# Editing a minibinder against a Nonomuraea luciferase domain-containing protein

The binder covered a largely helical surface of its target, a luciferase domain-containing protein from Nonomuraea. A helix rich in nonpolar side chains ran through the site, flanked by strands and another helix, with charged residues around the rim.

Target sequence: MVIDTRRGPTFTVRGTEILKLAGGDEVQVRLTTPAIDRLAPYLRECGQVQACPDPAWVAVRMDAEPDLDLLFALTSVAIKEHVA

Starting minibinder, 91 residues: SEDELYIAREIESSEGKSEAKRKRLSAFLELLFRIKKKSEDEEEFFKSFIEIQIKKLDKFPSVVRAIIIVEFGDYIEEIKLRIELEEEEES

Here is the predicted structure of the unmutated complex.
């Protein structure tokens, strides 16, 4: 098993970084701007989601257990946008 | 006193949440890398990852479920059919 930790807790799909850990309790996810636009109504309901300086990314704070469910869903979207 | 009790609750709550956050994040990363390591290519990785989410679809908070339905509607039908076939083979 090879876990690439040299990138500072990052994860790539087809050469594109899609996840970054920021501090101990925040994950940044590269959803892309089209996906963010599609999901905007739902993301606005999620107080743990914040914009990033790069408009293709969102930040997710892990404050409670349901936040992990959201993180899994957004990660699935990010993977789809970079695989499909 | 109430002030001391309140402050103690806030400190304990903050510390507990911080440790719980780290454990959940570690579990998330371990799962993510485990699936990627076992996958032959990026498409298999994607399908394996989304299948986990769809199997839990009815248990998600409503906003999370809505996100999955909006983004993966076609995959939901395909994956549900595959799960049904697998259950028939096991029974």

No experiment stands behind these structures or outcomes; all were computed. Each round edited the working design, the best binder up to that point, and every edit refers to a binder position.

## Round 1: Phe45→Tyr + Phe46→Tyr

The binder bearing Phe45→Tyr + Phe46→Tyr was predicted to stick to the target less well than the working design. In binder helix 3, Tyr45 still met the target's Phe11 and Ile79, while Tyr46 kept target Ile79 and Lys80 but lost Val83. Hydroxyl groups are costly to bury without partners, which may have counted against them on this mostly nonpolar patch. Neither edit was kept.

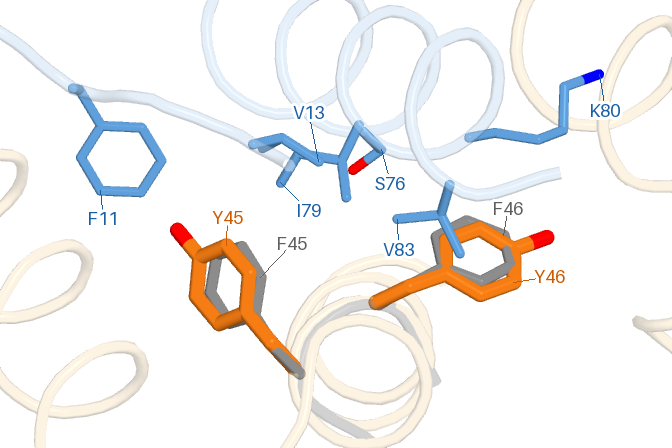
Phe45→Tyr + Phe46→Tyr, with old side chains gray, new ones orange, and target residues including Phe11, Ile79, Lys80 and Val83 blue. The close-ups each come from a single predicted structure, whose polar contacts are dashed; some don't hold up in repeat predictions, and the text doesn't count them.

## Round 2: Ile67→Phe + Val70→Met

Owing to Ile67→Phe + Val70→Met, the modelled complex weakened, and the pair was dropped. Ile67, in binder helix 4, had nestled among target Leu39, Tyr42 and Leu74; phenylalanine also reached Leu70, Ala73 and Val77. Binder Met70 touched target Tyr42, as valine had. Nearby, binder Val63 and Val64 lost target Cys46 and Asp69 respectively, suggesting that the extra bulk disturbed the seating of the helix.

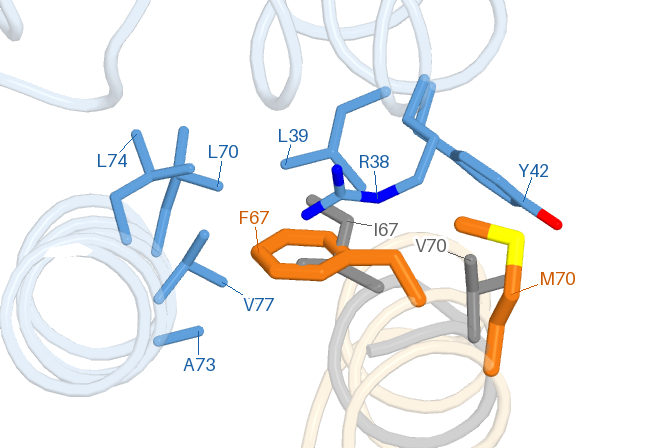
Ile67→Phe + Val70→Met beside target Leu39, Tyr42, Leu74 and Val77.

## Round 3: Lys37→Tyr + Val64→Phe

The variant Lys37→Tyr + Val64→Phe gave a loss in predicted affinity and was set aside. Lys37, in binder helix 2, had no lasting partner, and tyrosine only grazed target Met1. In helix 4, Phe64 kept valine's contacts with target Asp69 and Leu70 and took over target Cys46 from binder Val63, while binder Pro61 left Asp69. The ring may have displaced its neighbours.

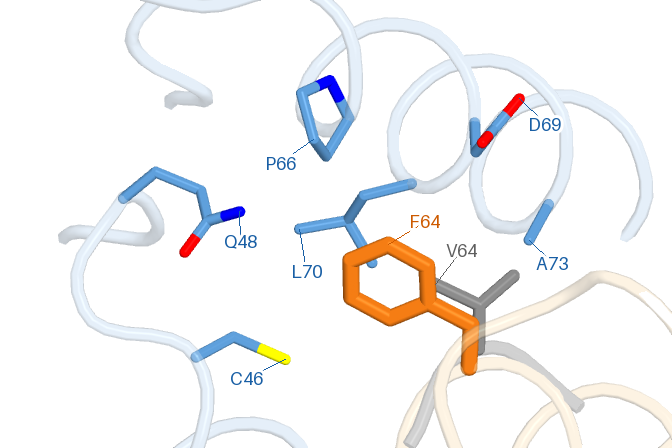
Val64→Phe near target Cys46, Asp69 and Leu70.

## Round 4: Leu25→Ala + Leu32→Asn

Leu25→Ala + Leu32→Asn was predicted to leave the binder less able to bind. These helix 2 leucines had covered the target's strand residues Leu21 and Phe11, respectively. Alanine fell out of reach, asparagine merely brushed Phe11, and the binder shifted on the target. Losing nonpolar cover over the strands was the likely cost, and both leucines stayed.

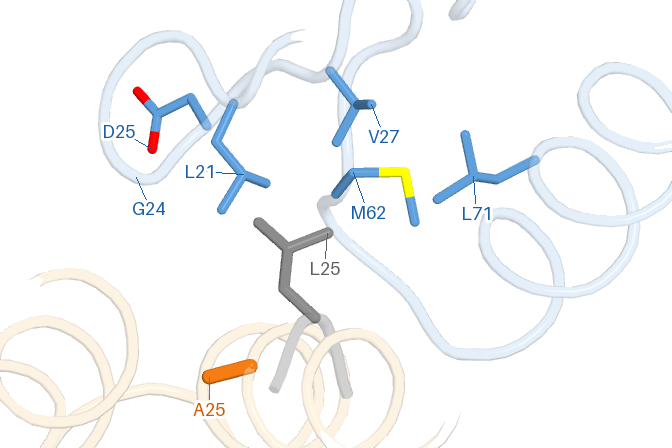
Leu25→Ala opposite target Leu21, Val27 and Met62.

## Round 5: Gln53→Trp + Phe72→Gly

With Gln53→Trp + Phe72→Gly, recognition of the target was expected to deteriorate. Trp53, in binder helix 3, leaned on the target's Phe72 much as glutamine had. The binder's own Phe72, in helix 4, had covered target Ser76, Val77 and Lys80, all of which glycine gave up. Glycine also tends to destabilize helices, making it a plausible but unconfirmed cause. The working design was unchanged.

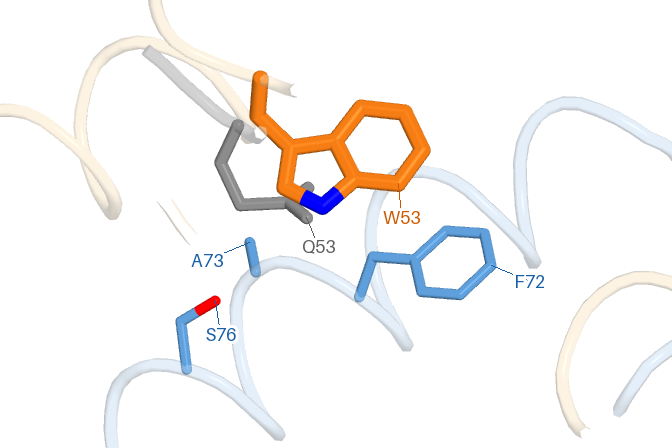
Gln53→Trp beside target Phe72, Ala73 and Ser76.

## Round 6: Phe45→Ile + Ile67→Thr

The binder bearing Phe45→Ile + Ile67→Thr was computed to hold the target far less well than the working design, and was discarded. Binder position 45 lost target Phe11 and scarcely reached Ile79. Thr67 retained target Leu39 but surrendered Tyr42 and Leu74. Thinning the hydrophobic contact of helices 3 and 4 together probably explained the size of the drop.

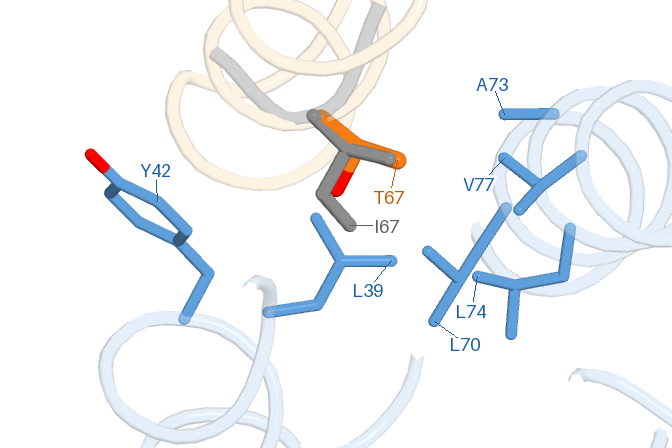
Ile67→Thr among target Leu39, Tyr42 and Leu74.

## Round 7: Pro61→Ser + Ile68→Leu

After Pro61→Ser + Ile68→Leu, the modelled complex stayed about as strong as before. Pro61, in the binder loop preceding helix 4, had rested against target Asp69, whereas serine found no steady partner. Leu68 met target Ala73 just as isoleucine had. The proline contact appeared dispensable and the isomer swap tolerable, but neither edit was adopted.

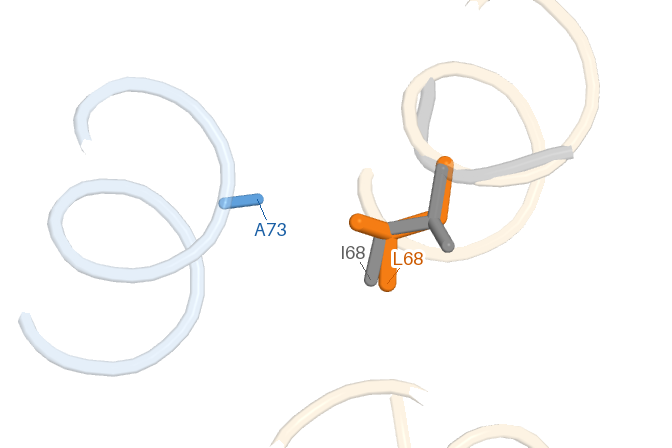
Ile68→Leu next to target Ala73.

## Round 8: Arg22→Ser + Lys56→Glu

The variant Arg22→Ser + Lys56→Glu came out near parity in predicted affinity and was not carried forward. Neither arginine nor serine at binder position 22 engaged the target. Lys56, in helix 3, had only skimmed target Asp69, and glutamate lost that touch, while binder Gln53 gained hydrogen bonds to target Ser76 and the Ala73 backbone. Both edited positions seemed peripheral enough to absorb a change of charge.

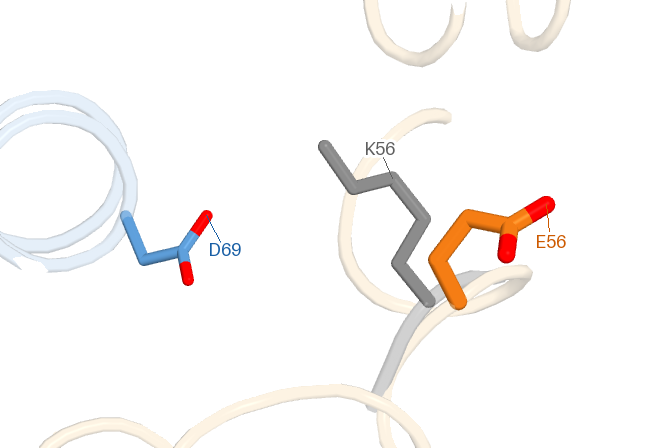
Lys56→Glu near target Asp69.

## Round 9: Lys21→Arg + Pro61→Ser

Lys21→Arg + Pro61→Ser was predicted to leave the binder about as able to bind. In helix 2, arginine preserved lysine's salt bridges to target Asp25 and Asp63 and also lay against Met62. Binder Ser61 again let go of target Asp69. Either positive side chain apparently suited the acidic patch, and the working design stood.

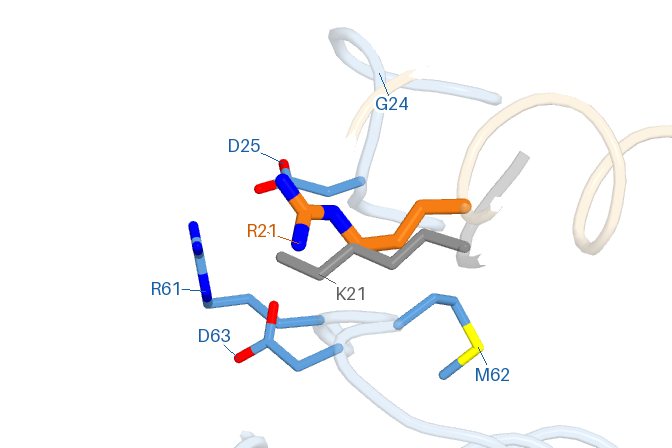
Lys21→Arg with target Asp25, Met62 and Asp63.

## Round 10: Ile11→Trp + Phe60→Leu

With Ile11→Trp + Phe60→Leu, recognition was expected to improve, and this variant became the working design. Ile11, in binder helix 1, had made no stable contact; tryptophan reached target Arg6, Pro9 and Leu21. In the binder loop, Leu60 stayed against target Asp69. Nearby, binder Ile52 gained target Phe72, and Gln53 formed a hydrogen bond to the Asp69 backbone. The benefit could have come from tryptophan's reach, a closer fit around the smaller loop residue, or both.

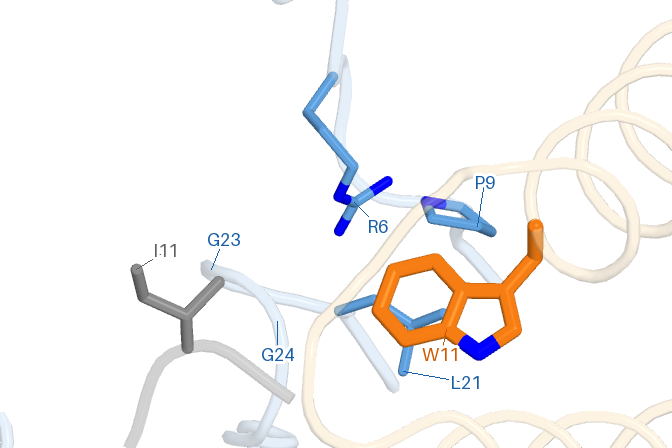
Ile11→Trp near target Arg6, Pro9 and Leu21, with the old binder laid onto the new pose.

## Round 11: Phe49→Tyr + Phe72→Tyr

The binder bearing Phe49→Tyr + Phe72→Tyr was predicted to grip less well than the new working design. Tyr49, in helix 3, kept target Phe72, Thr75, Ser76 and Ile79. Binder Tyr72 held its contacts and added hydrogen bonds to target Ser76 and the Val77 backbone. Those bonds may not have repaid the cost of stripping water from the new hydroxyls. Both edits were dropped.

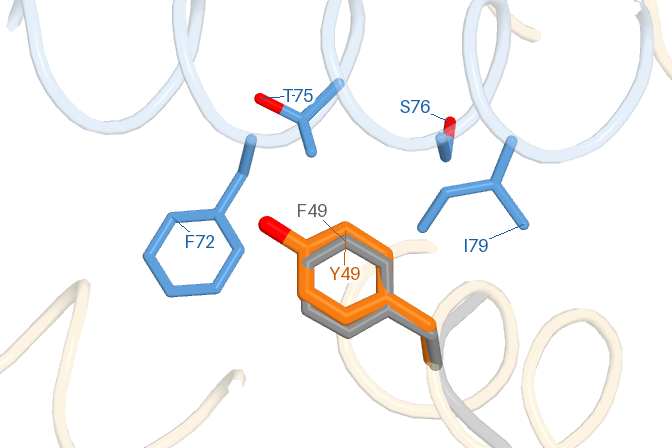
Phe49→Tyr against target Phe72, Thr75, Ser76 and Ile79.

## Round 12: Phe33→Leu + Gln53→His

Owing to Phe33→Leu + Gln53→His, the computed complex weakened. Leu33, in binder helix 2, kept target Phe11 and added Met1. His53 remained against target Phe72 and Ala73, but traded glutamine's hydrogen bonds to the Asp69 and Ala73 backbone for a bond to the Phe72 backbone. These mixed changes offered no clear explanation, and the pair was not retained.

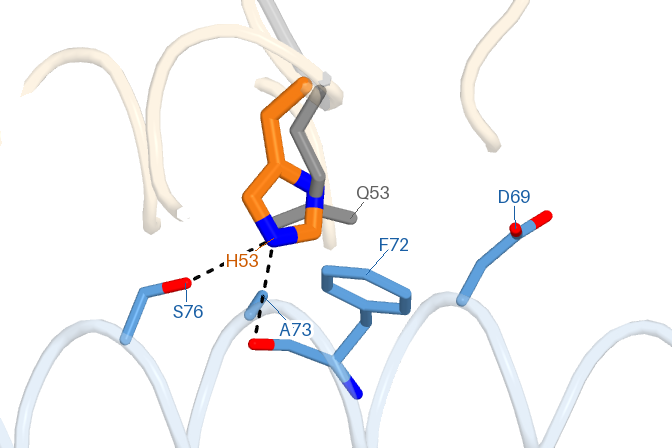
Gln53→His beside target Asp69, Phe72 and Ala73.

## Round 13: Ile52→Phe + Ile67→Phe

The variant Ile52→Phe + Ile67→Phe showed a large loss in predicted affinity and was discarded. Phe52, in binder helix 3, simply maintained contact with target Phe72. Phe67 gained target Ala73 and Val77 but lost Tyr42, and binder Val64 parted from target Asp69, as in round 2. Crowding at position 67 again seemed likely, although the ring at 52 may have contributed.

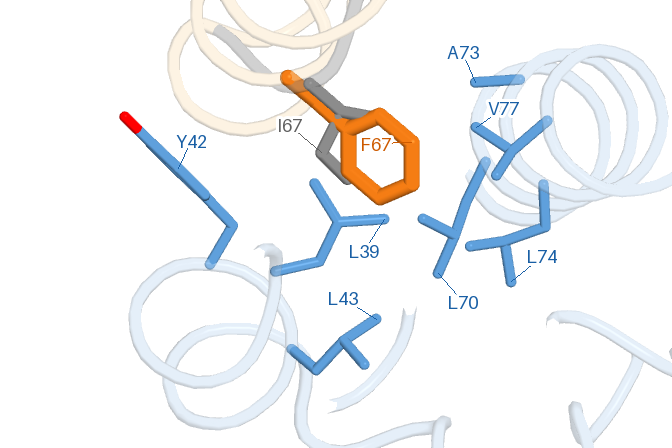
Ile67→Phe among target Leu39, Tyr42, Ala73, Leu74 and Val77.

## Round 14: Arg22→Lys + Phe49→Arg

Arg22→Lys + Phe49→Arg was predicted to leave the binder far less able to bind, and was rejected. The variant could not be placed reliably on the target, so its contacts were unknown. Binder Arg22 had only grazed target Gly24 and had earlier tolerated serine. Suspicion therefore fell on position 49, where a charge replaced the ring seated against target Phe72, Thr75, Ser76 and Ile79.

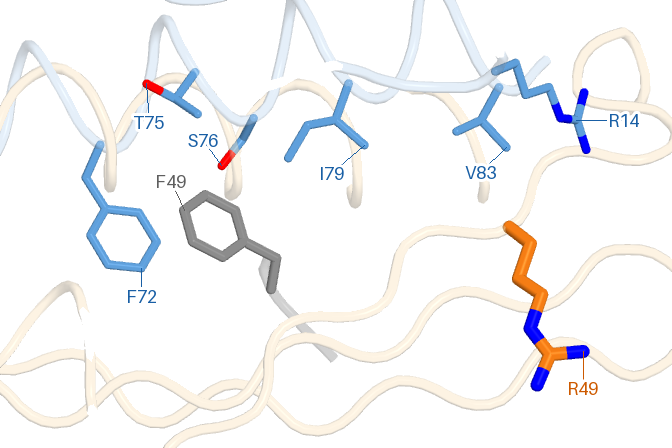
Phe49→Arg near target Phe72, Thr75, Ser76 and Ile79, with the variant laid onto the earlier design's pose.

## Round 15: Val64→Lys + Ala66→Val

With Val64→Lys + Ala66→Val, recognition was expected to deteriorate sharply, and neither edit was kept. No dependable binding arrangement emerged. Previously, binder Val64 had sat against target Asp69 and Leu70, and Ala66 against target Tyr42. Lysine might in principle pair with the aspartate, but a long charged chain and a branched neighbour may have been too much for this close-fitting stretch of helix 4.

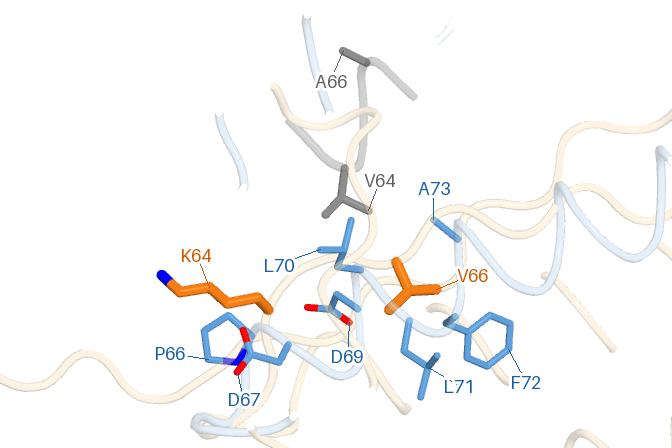
Val64→Lys + Ala66→Val near target Asp69, Leu70 and Ala73, with the variant laid onto the earlier design's pose.

## Round 16: Trp11→Phe + Phe72→Leu

The binder bearing Trp11→Phe + Phe72→Leu was predicted to stick better than the working design, and replaced it. Binder Phe11 gave up tryptophan's contacts with target Arg6, Pro9 and Leu21. Binder Leu72 kept target Lys80 but released Ser76 and Val77. These losses did not explain the improvement, though they suggested that helix 1 need not reach the target.

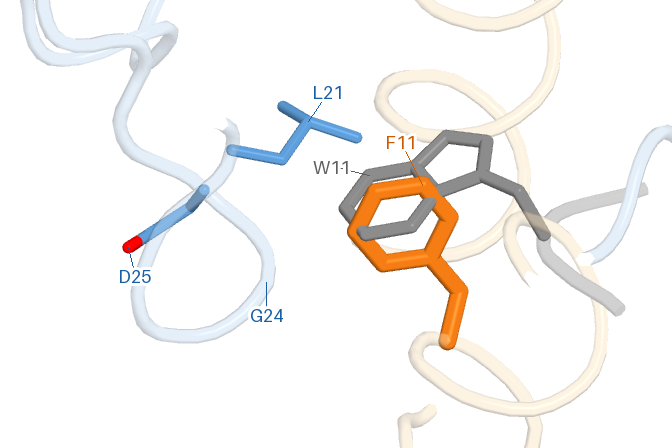
Trp11→Phe near target Leu21, Gly24 and Asp25, with the old binder laid onto the new pose.

## Round 17: Phe11→His + Ile52→Arg

Following Phe11→His + Ile52→Arg, the modelled complex held about as well as before, so the working design stood. Binder His11, like phenylalanine, had no regular partner. Arg52 still lay against target Phe72, as arginine's long chain and flat tip can do with aromatic rings. Binder Gln53 lost its hydrogen bonds to the target backbone at Asp69 and Ala73, implying that they were not essential.

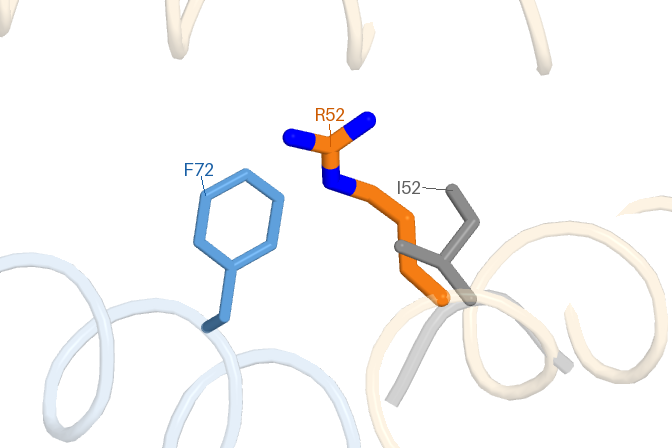
Ile52→Arg beside target Phe72.

## Round 18: Phe11→Trp + Ile67→Leu

The variant Phe11→Trp + Ile67→Leu brought a loss in predicted affinity and was set aside. Tryptophan returned binder position 11 to the target, this time at Leu21 and Gly24. Leu67 kept target Leu39 and Tyr42 but missed Leu74. Isoleucine's particular branching may have fitted best there, although the edit at 11, which undid part of round 16, could also have been responsible.

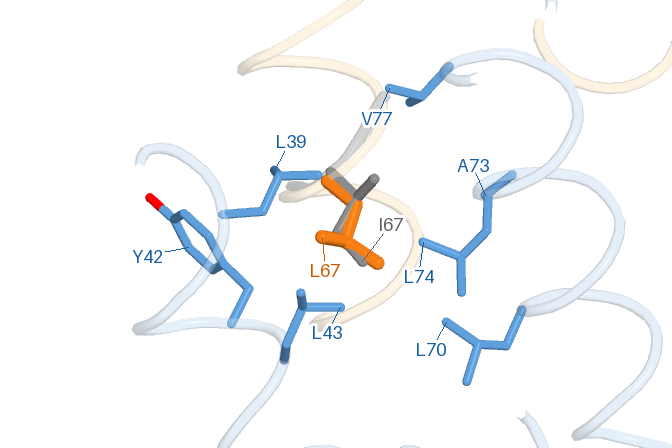
Ile67→Leu among target Leu39, Tyr42 and Leu74.

## Round 19: Lys21→Glu + Lys36→Thr

Lys21→Glu + Lys36→Thr was predicted to leave the binder less able to bind, and was not adopted. Binder Lys21 had formed a salt bridge with target Asp63; glutamate instead put negative charge near both Asp25 and Asp63. Further along helix 2, Thr36 lost lysine's contact with target Phe11. Repulsion was a reasonable inference, consistent with the tolerance for arginine at 21, but its share was not isolated.

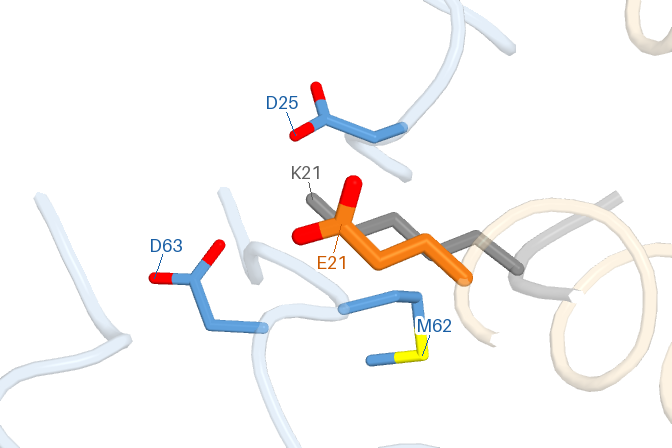
Lys21→Glu with target Asp25, Met62 and Asp63.

## The final design

The best design came from round 16 and was predicted to bind far better than the start. It carried Ile11→Phe + Phe60→Leu + Phe72→Leu, with position 11 having passed through tryptophan.

Final sequence: SEDELYIAREFESSEGKSEAKRKRLSAFLELLFRIKKKSEDEEEFFKSFIEIQIKKLDKLPSVVRAIIIVELGDYIEEIKLRIELEEEEES

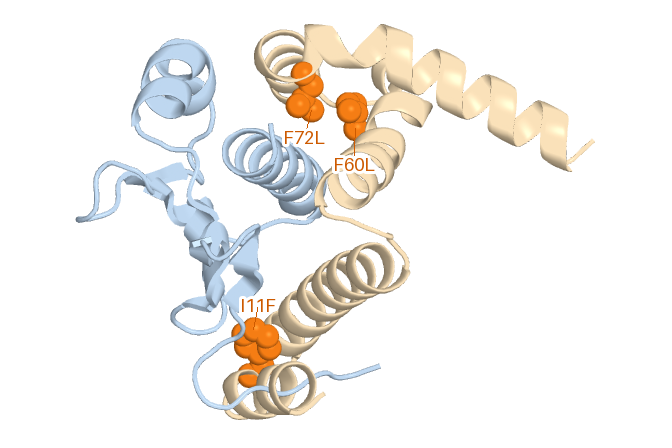
The whole final complex, with the target pale blue, the binder pale orange, and side chains that differ from the start as orange spheres.

## What this target wants from a binder

The predictions favored a closely fitted nonpolar face across binder helices 2, 3 and 4, though paired edits left each single-position preference an inference. Binder Phe28, Phe45, Phe46 and Phe49 covered the target's central helix, including Phe72, Thr75 and Ile79, while leucines at 25, 29 and 32 covered its strands. Helix 4 did best with compact side chains at 64 and 66, and with Ile67 among target Leu39, Tyr42 and Leu74; every variant replacing that isoleucine fared worse. Leucine in place of phenylalanine at binder positions 60 and 72 accompanied the gains.

At the rim, the predictions favored lysine or arginine at binder position 21, facing target Asp25 and Asp63. Binder Glu71 bridged to target Arg38 and Lys80 but, like Phe28, was never varied. Binder positions 22, 56 and 61 appeared permissive.

The changes to avoid, by these predictions, were charge at binder position 49 or 64, hydroxyls on the interface phenylalanines, aromatic bulk at 64 or 67, an acid at 21, and cutting hydrophobic contacts back to tiny or polar residues. Additional contacts alone were a poor guide to predicted affinity.